# Nanobody mutations against a nucleotidyltransferase domain-containing protein

The target is a nucleotidyltransferase domain-containing protein from a Planctomycetota bacterium.

Target sequence: MPLGLAIDQQRLADLCRRYHVQKLELFGSRAKGTERPDSDVDLLVTFESGYTPGLEFFGMADEFAVLFGHPVDLFTRTSVEHLPNRYKRESILSATQPIYVAA

Starting nanobody, numbered sequentially rather than by an antibody scheme: QVQLVESGGGLVQAGGSLRLSCAASGSSFDRSMMGWYRQAPGKQRELVAAIMNEIEPSYADSVKGRFTISRDNAKNTVYLQMNSLKPGDTAVYYCNLRRFVDGKIEDYWGQGTQVTVSS

Folding the sequences together gives this model.
């Protein structure tokens, strides 16, 4: 778990299971270890095959923000993989740190 | 202190289109979640579209394919393009801004703009 995040792993796993998350990854400053104590938490989510979130994606980000105690910026891996800007796509995908993987 | 001002509502015939705008002023527009809710008479306010960043829109099933949410961070503005309008879309539409501050979620609301779709 990244040093700047003091979270309950059981609560993280429970949230991810409720939202059908296959994998949750950090990216950005917290994944690279360059974050300030008050940095946002940048998250990349992969959902279970066959699951497509609707409006619950909006509430999911709120629940993660409460869990982490920081503002959250939540992207789906699918959306990032389809970004036309190669630099932005690579800057996100090249330096990620998994923090939850479904069993 | 955040202020939200909606515009673009009005009366339109079924099958028509409207574009709502919501201008945000004050601090902290960046990294805020923006959404459009609607409330019809006698019903609870419901979320119809939300956007967390410029690439992650979400929609209620009832509006998918007809409504498009977008945001322009340079103008501090969120938009709702409403096409193929139906009488069931008649409601007051509210802009919402949500952000995480000091350990909690804060909500800010506009005053609402009336959309009326005649048959």
């Amino acid at each position: 778990m990244p040093l700047g995040l003091a979270i309950d792993q059981q609560r993280l796993a429970d949230l991810c299971r409720r939202y059908h998350v296959q994998k949750l990854e950090l990216f950005g400053s917290r994944a690279k270890g360059t974050e300030r104590p008050d940095s946002d938490v940048d998250l990349l989510v992969t959902f279970e095959s066959g699951y497509t979130p609707g409006l619950e994606f909006f509430g999911m980000a709120d629940e993660f923000a409460v869990l982490f105690g920081h503002p959250v910026d939540l992207f789906t891996r699918t959306s990032v993989e389809h970004l036309p800007n190669r630099y932005k796509r690579e800057s996100i995908l090249s330096a990620t740190q998994p923090i939850y993987v479904a069993a | 202190q955040v202020q939200l001002v909606e515009s673009g509502g009005g009366l339109v015939q079924a099958g028509g289109s409207l574009r709502l705008s919501c201008a945000a002023s004050g601090s902290s527009f960046d990294r805020s979640m923006m959404g459009w809710y609607r409330q019809a008479p006698g019903k609870q306010r419901e979320l119809v579209a939300a956007i967390m960043n410029e690439i992650e829109p979400s929609y209620a099933d009832s509006v998918k394919g007809r409504f498009t949410i977008s945001r322009d961070n340079a103008k501090n503005t969120v938009y709702l393009q409403m096409n193929s309008l139906k009488p069931g879309d008649t409601a007051v539409y509210y802009c919402n801004l949500r952000r995480f501050v000091d350990g909690k979620i804060e909500d800010y609301w506009g005053q609402g703009t009336q959309v009326t779709v005649s048959s």

All structures and binding effects described here are computed predictions, not measurements.

## N53D/I55T/F100Y

Relative to the starting design, N53D/I55T/F100Y greatly weakens the predicted association, leaving no reliable pose. The binder's Asn53, in CDR2, normally hydrogen bonds to target Asp73 and the Leu74 backbone, so aspartate could bring like charges together. Threonine makes position 55 more polar, and tyrosine adds a hydroxyl at 100. Their separate effects are unknown.

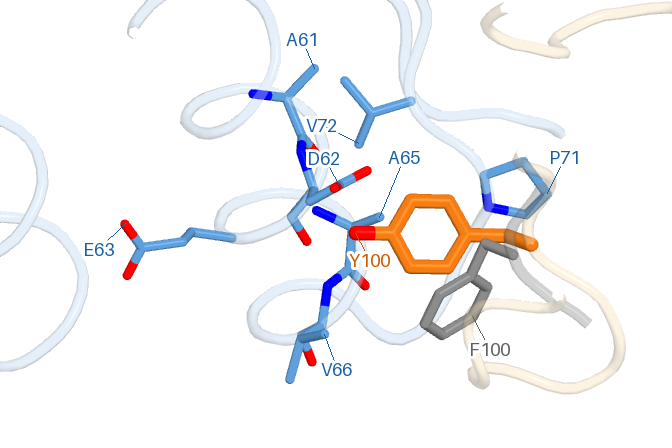
F100Y near target Ala65, Val66 and Pro71, with the old side chain gray, the new one orange and target residues blue. Throughout, dashed lines are the polar contacts of just the one model drawn; only those that persist from model to model count as bonds in the text.

## N53L/I105P

Introduced into the current lead, still the starting design, N53L/I105P produces a large predicted loss in binding. No convincing complex emerges. Leucine cannot make the side-chain hydrogen bonds of binder Asn53. Proline could distort CDR3, where Ile105 rests against target Asp62.

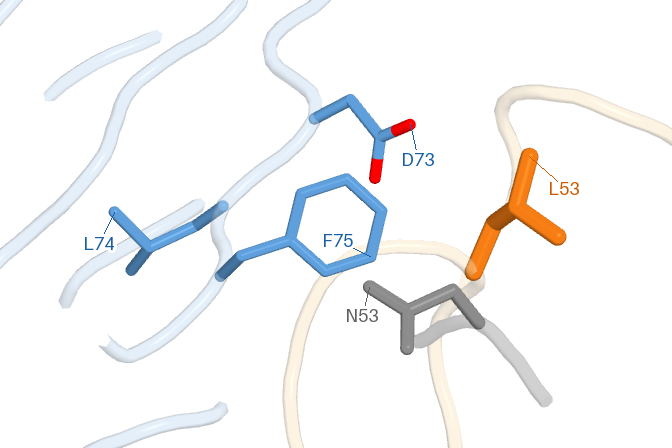
N53L beside target Asp73, Leu74 and Phe75.

## D30S

With D30S, the binder's modelled hold is neither appreciably tighter nor looser. This CDR1 position makes no consistent target contact as aspartate or serine, which probably explains why its charge is dispensable. The lead keeps Asp30.

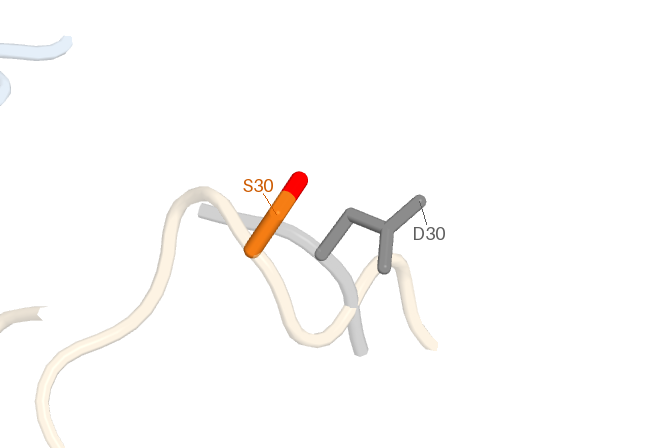
D30S, with no target residue close enough to draw.

## A50V/Y59F

A50V/Y59F sharply weakens the predicted association, and the binder's placement becomes uncertain. Its Ala50 sits against target Phe58, where a branched valine may not fit. Binder Tyr59 only grazes target Gly54 and Leu55, so its contacts say little about the cost of losing the hydroxyl.

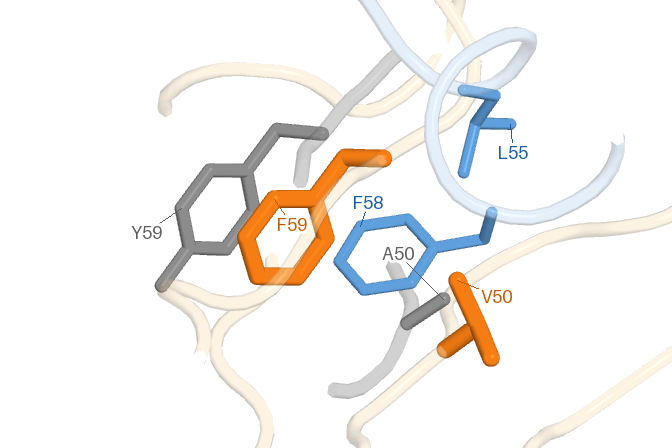
A50V/Y59F near target Leu55 and Phe58.

## R31G/M33I/F100L

R31G/M33I/F100L produces a large loss in computed binding, with no dependable pose. Glycine removes the salt bridge between binder Arg31 and target Asp40. Isoleucine reshapes the side chain facing target Phe58, and leucine replaces the aromatic ring at CDR3 position 100. The loss cannot be assigned to any one of them.

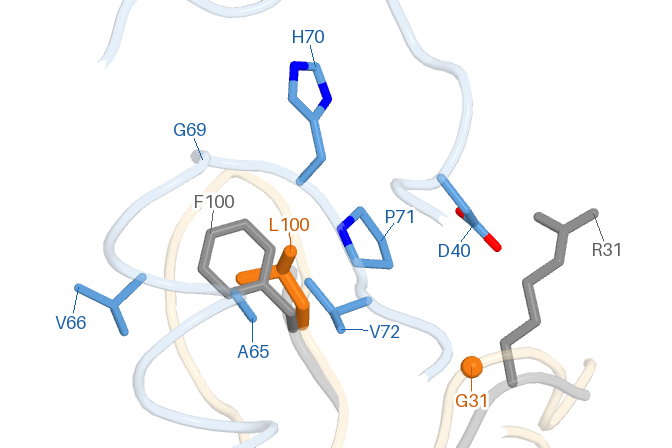
R31G and F100L with target Asp40, Ala65, Val66 and Pro71.

## N53F/F100Y

N53F/F100Y makes the predicted hold far looser, and the binder finds no settled position. Phenylalanine at 53 puts a bulky nonpolar ring where an amide bonded to a target strand. Tyrosine at 100 keeps a ring, but its hydroxyl needs both room and a polar partner.

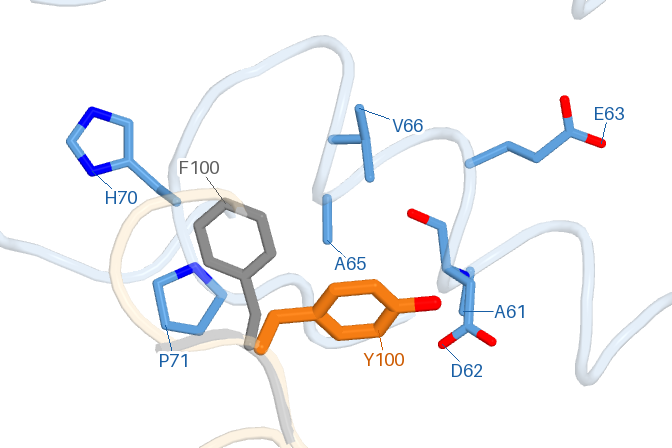
F100Y near target Asp62, Ala65, Val66 and Pro71.

## I55T/Y59F

Relative to the current lead, I55T/Y59F greatly weakens the modelled association. There is no trustworthy pose to inspect, but binder Ile55 ordinarily lies against target Phe75 and Leu83. These hydrophobic neighbors may suit the smaller, polar threonine poorly, although Y59F could also contribute.

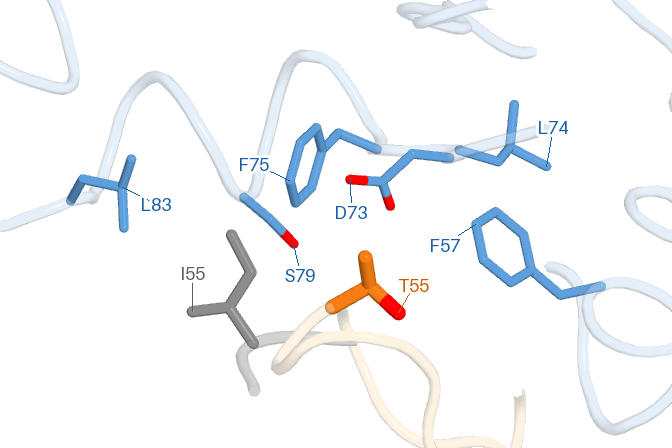
I55T beside target Phe75 and Leu83.

## I55V/E56K/S58N

I55V/E56K/S58N produces a steep predicted loss in binding and no credible complex. Binder Glu56 hydrogen bonds to target Ser79 and to both the side chain and backbone of Thr76, while lying against Phe57 and Phe75. Lysine cannot accept those bonds, making it a plausible culprit. However, valine also trims position 55, and asparagine enlarges position 58 beside target Leu55.

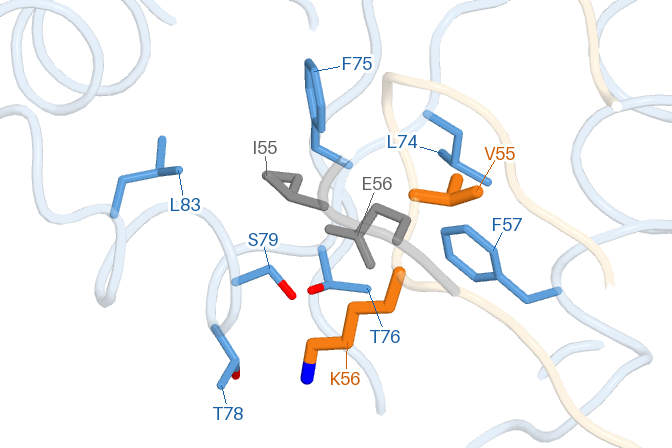
I55V and E56K near target Phe57, Phe75, Thr76, Ser79 and Leu83.

## Y59L/F100L

With Y59L/F100L, the computed hold is much looser and the pose unresolved. Both binder positions lose an aromatic ring. Tyr59 is peripheral, whereas Phe100 covers target Ala65 and Val66 on a helix and Gly69, His70 and Pro71 in the following loop. Leucine may cover that surface less well.

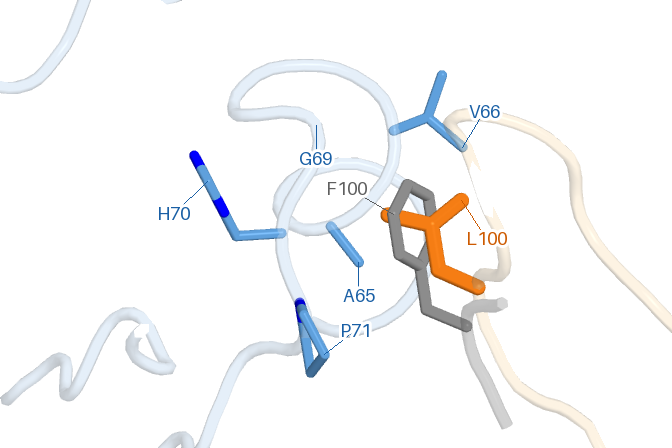
F100L beside target Ala65, Val66, Gly69, His70 and Pro71.

## S58E/I105N

S58E/I105N strongly weakens the predicted association, leaving the binding mode unclear. Binder Ser58 lies against target Leu55, a hydrophobic neighbor with little to offer a longer, charged glutamate. Asparagine at 105 shrinks the nonpolar surface that meets target Asp62. Either could be costly.

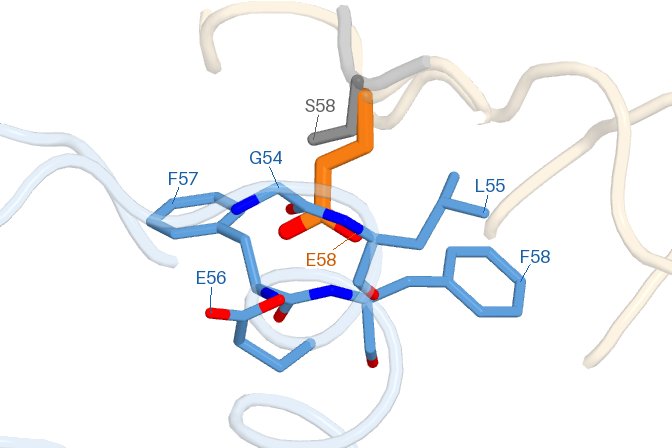
S58E near target Leu55, Phe57 and Phe58.

## R31I/N53Y/S58P

Introduced into the current lead, R31I/N53Y/S58P produces a large predicted loss in binding, without a reliable pose. The binder gives up the charge that pairs with target Asp40 and the amide that bonds to Asp73 and Leu74. Proline also constrains the backbone at 58.

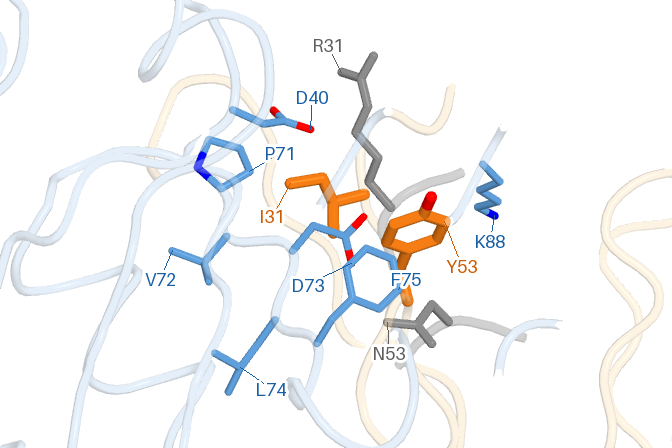
R31I and N53Y with target Asp40, Asp73, Leu74 and Phe75.

## F100I

F100I makes the modelled hold far looser, and no convincing pose remains. This single mutation isolates the binder's Phe100. Isoleucine is also hydrophobic, so shape probably matters: a flat ring can span the target's surface from Ala65 to Pro71 in a way a compact, branched side chain may not.

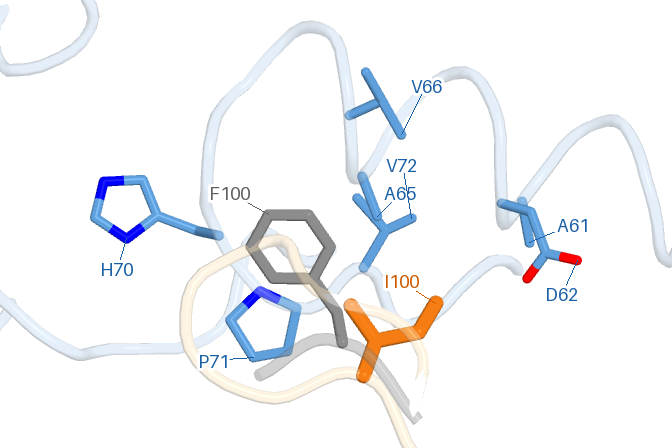
F100I near target Ala65, Val66, His70 and Pro71.

## M52T/P57S/S58G

Relative to the current lead, M52T/P57S/S58G strengthens the predicted association, and this mutant becomes the new lead. Binder Met52 reached target Ala61, Val72, Asp73 and Leu74, whereas Thr52 meets Phe57 and Phe58. Binder Asn53 loses its hydrogen bonds. Ser57 now brushes target Phe58, and Gly58 lightly touches Leu55 and Phe58.

These contacts do not readily explain the gain. Removing a proline and adding a glycine may let the binder's backbone settle more comfortably.

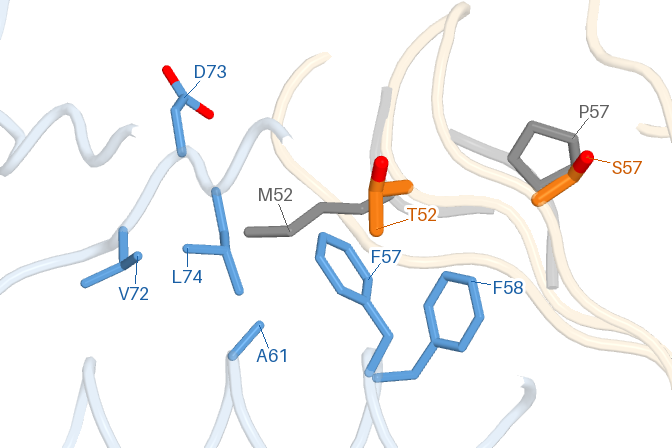
M52T and P57S with target Phe57, Phe58, Ala61 and Leu74.

## T52M

T52M produces a further gain in predicted binding and is carried forward. The restored methionine contacts target Phe58, Ala61, Asp73 and Leu74, and binder Asn53 recovers its bonds to Asp73 and the Leu74 backbone. The long, flexible side chain seems to bridge the target's helix and strand, helping to seat its neighbor.

The lead now differs from the start only by P57S/S58G, so the earlier gain belongs to that pair and came despite M52T.

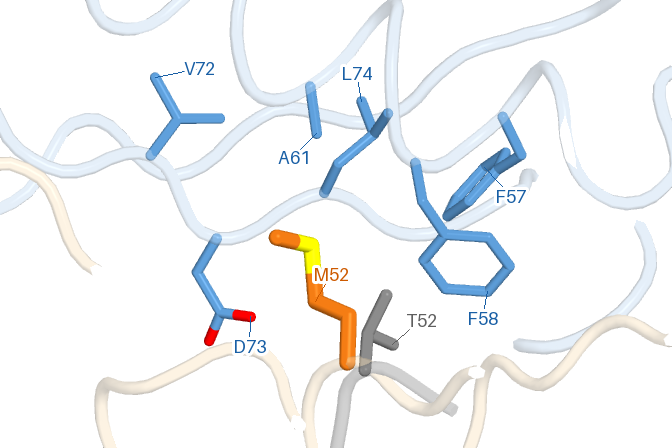
T52M among target Phe58, Ala61, Asp73 and Leu74.

## A50M/G58V/F100E

With A50M/G58V/F100E, the predicted hold is far looser and the binder cannot be placed with confidence. Methionine and valine add bulk at two small binder positions facing target Phe58. Glutamate puts a charge where Phe100 covered a largely nonpolar patch. Any of the three could disrupt the fit.

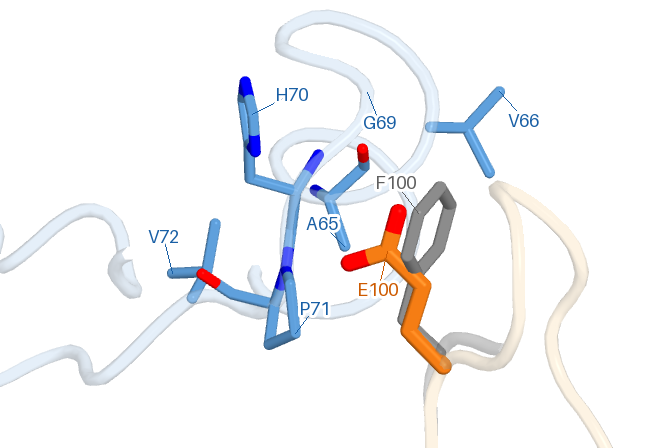
F100E beside target Ala65, Val66, His70 and Pro71.

## G58T/Y59M

G58T/Y59M greatly weakens the computed association, although a pose is retained. Binder Thr58 presses more fully against target Leu55 and Phe58 than glycine did, and Met52 gains contact with target Phe57. Met59 loses tyrosine's light touch on Leu55.

More contact is therefore no guarantee of a better design. Threonine may restrict the binder's backbone, or Tyr59 may support its local structure, but the contacts do not settle the cause.

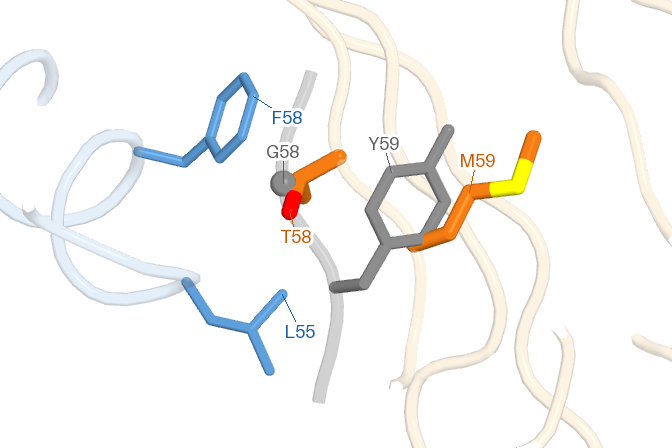
G58T/Y59M near target Leu55 and Phe58.

## M33I/S57T

Introduced into the current lead, M33I/S57T produces a gain in predicted binding, and both mutations are kept. Binder Ile33 rests against target Phe58 as methionine did, while Thr57 grazes it as serine did. The unchanged partners leave the gain unexplained, though both new side chains are beta-branched and may stiffen the binding surface. M33I also appeared in the much weaker R31G/M33I/F100L, a reminder that a combination can hide a usable mutation.

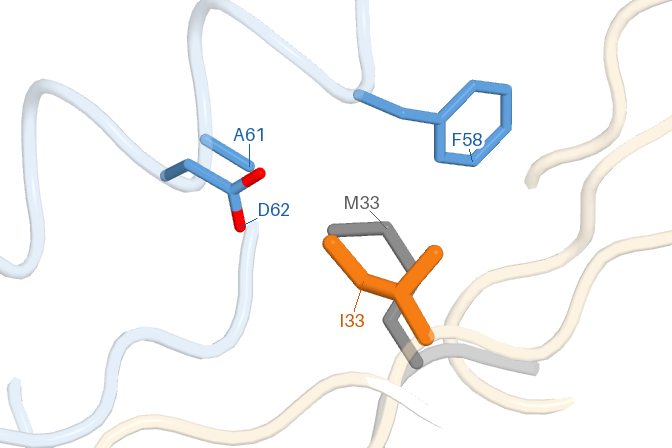
M33I near target Phe58, Ala61 and Asp62.

## D30S

Tested in this newer background, D30S leaves the modelled hold about as tight as before. Binder position 30 still has no lasting target contact. Elsewhere, Ile105 picks up contact with target Val66 without a clear benefit, and the mutation is not kept.

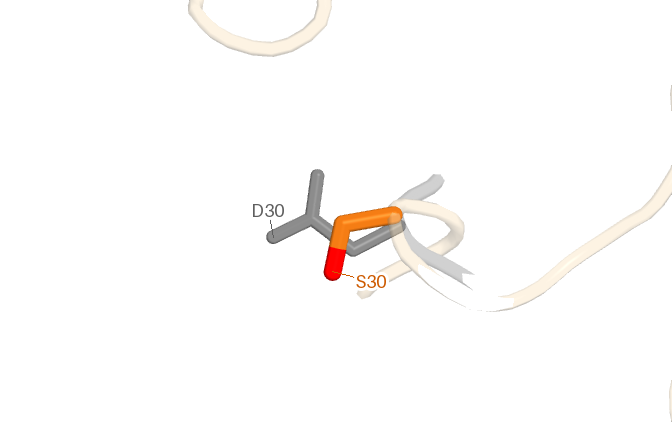
D30S, with no target residue within drawing range.

## D102R

Relative to the current lead, D102R does not appreciably alter the predicted association. Neither side chain at this CDR3 position steadily touches the target, so the charge reversal probably falls outside the interface. The lead keeps Asp102.

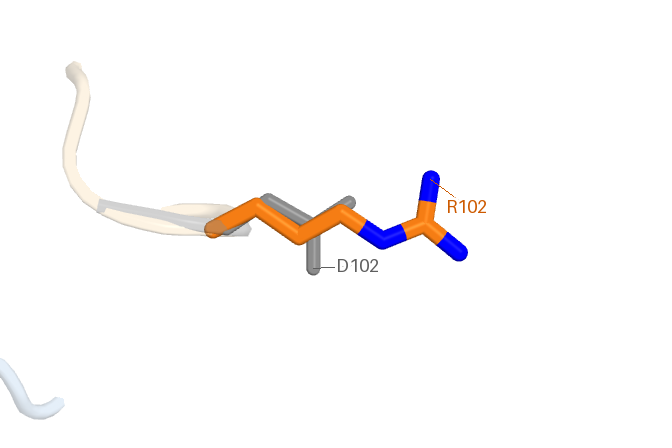
D102R, with no target residue near enough to show.

## The final design

The best design carries M33I/P57T/S58G. It is predicted to bind far better than the start, with a confidently modelled interface.

Final sequence: QVQLVESGGGLVQAGGSLRLSCAASGSSFDRSIMGWYRQAPGKQRELVAAIMNEIETGYADSVKGRFTISRDNAKNTVYLQMNSLKPGDTAVYYCNLRRFVDGKIEDYWGQGTQVTVSS

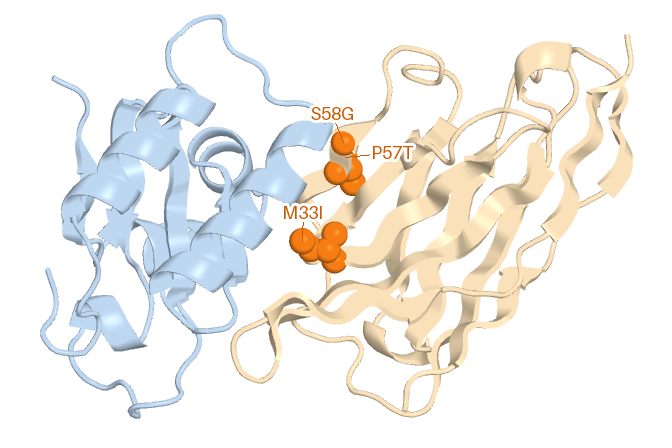
The final complex, with the target pale blue, the binder pale orange and side chains that differ from the start as orange spheres.

## What this target wants from a binder

The predictions favor hydrophobic cover for the target's helical face, with the binder's Ile33 and small Ala50 against Phe58 and framework Leu47 against Leu55. A long, nonpolar Met52 reaches across to the target strand, and Ile55 covers Phe75 and Leu83. In CDR3, the favored residue at 100 is phenylalanine, spanning the target's helix end and adjoining loop.

Polar groups secure this surface in the models. Binder Asn53 bonds to target Asp73 and the Leu74 backbone, and Glu56 to Thr76 and Ser79. Binder Arg31 and Arg98 form salt bridges with target Asp40 and Asp62, respectively, with Ile105 also resting on Asp62. Threonine at binder position 57 with glycine at 58 is the preferred combination despite making little contact, while the changes tested at 30 and 102 matter little.

The predictions argue against replacing binder Phe100, shortening Met52, enlarging positions 50 or 58, and disturbing Asn53, Ile55, Glu56 or Tyr59. Only F100I and the exchange at 52 are isolated among these, so the other cautions rest on combined mutations and are less certain.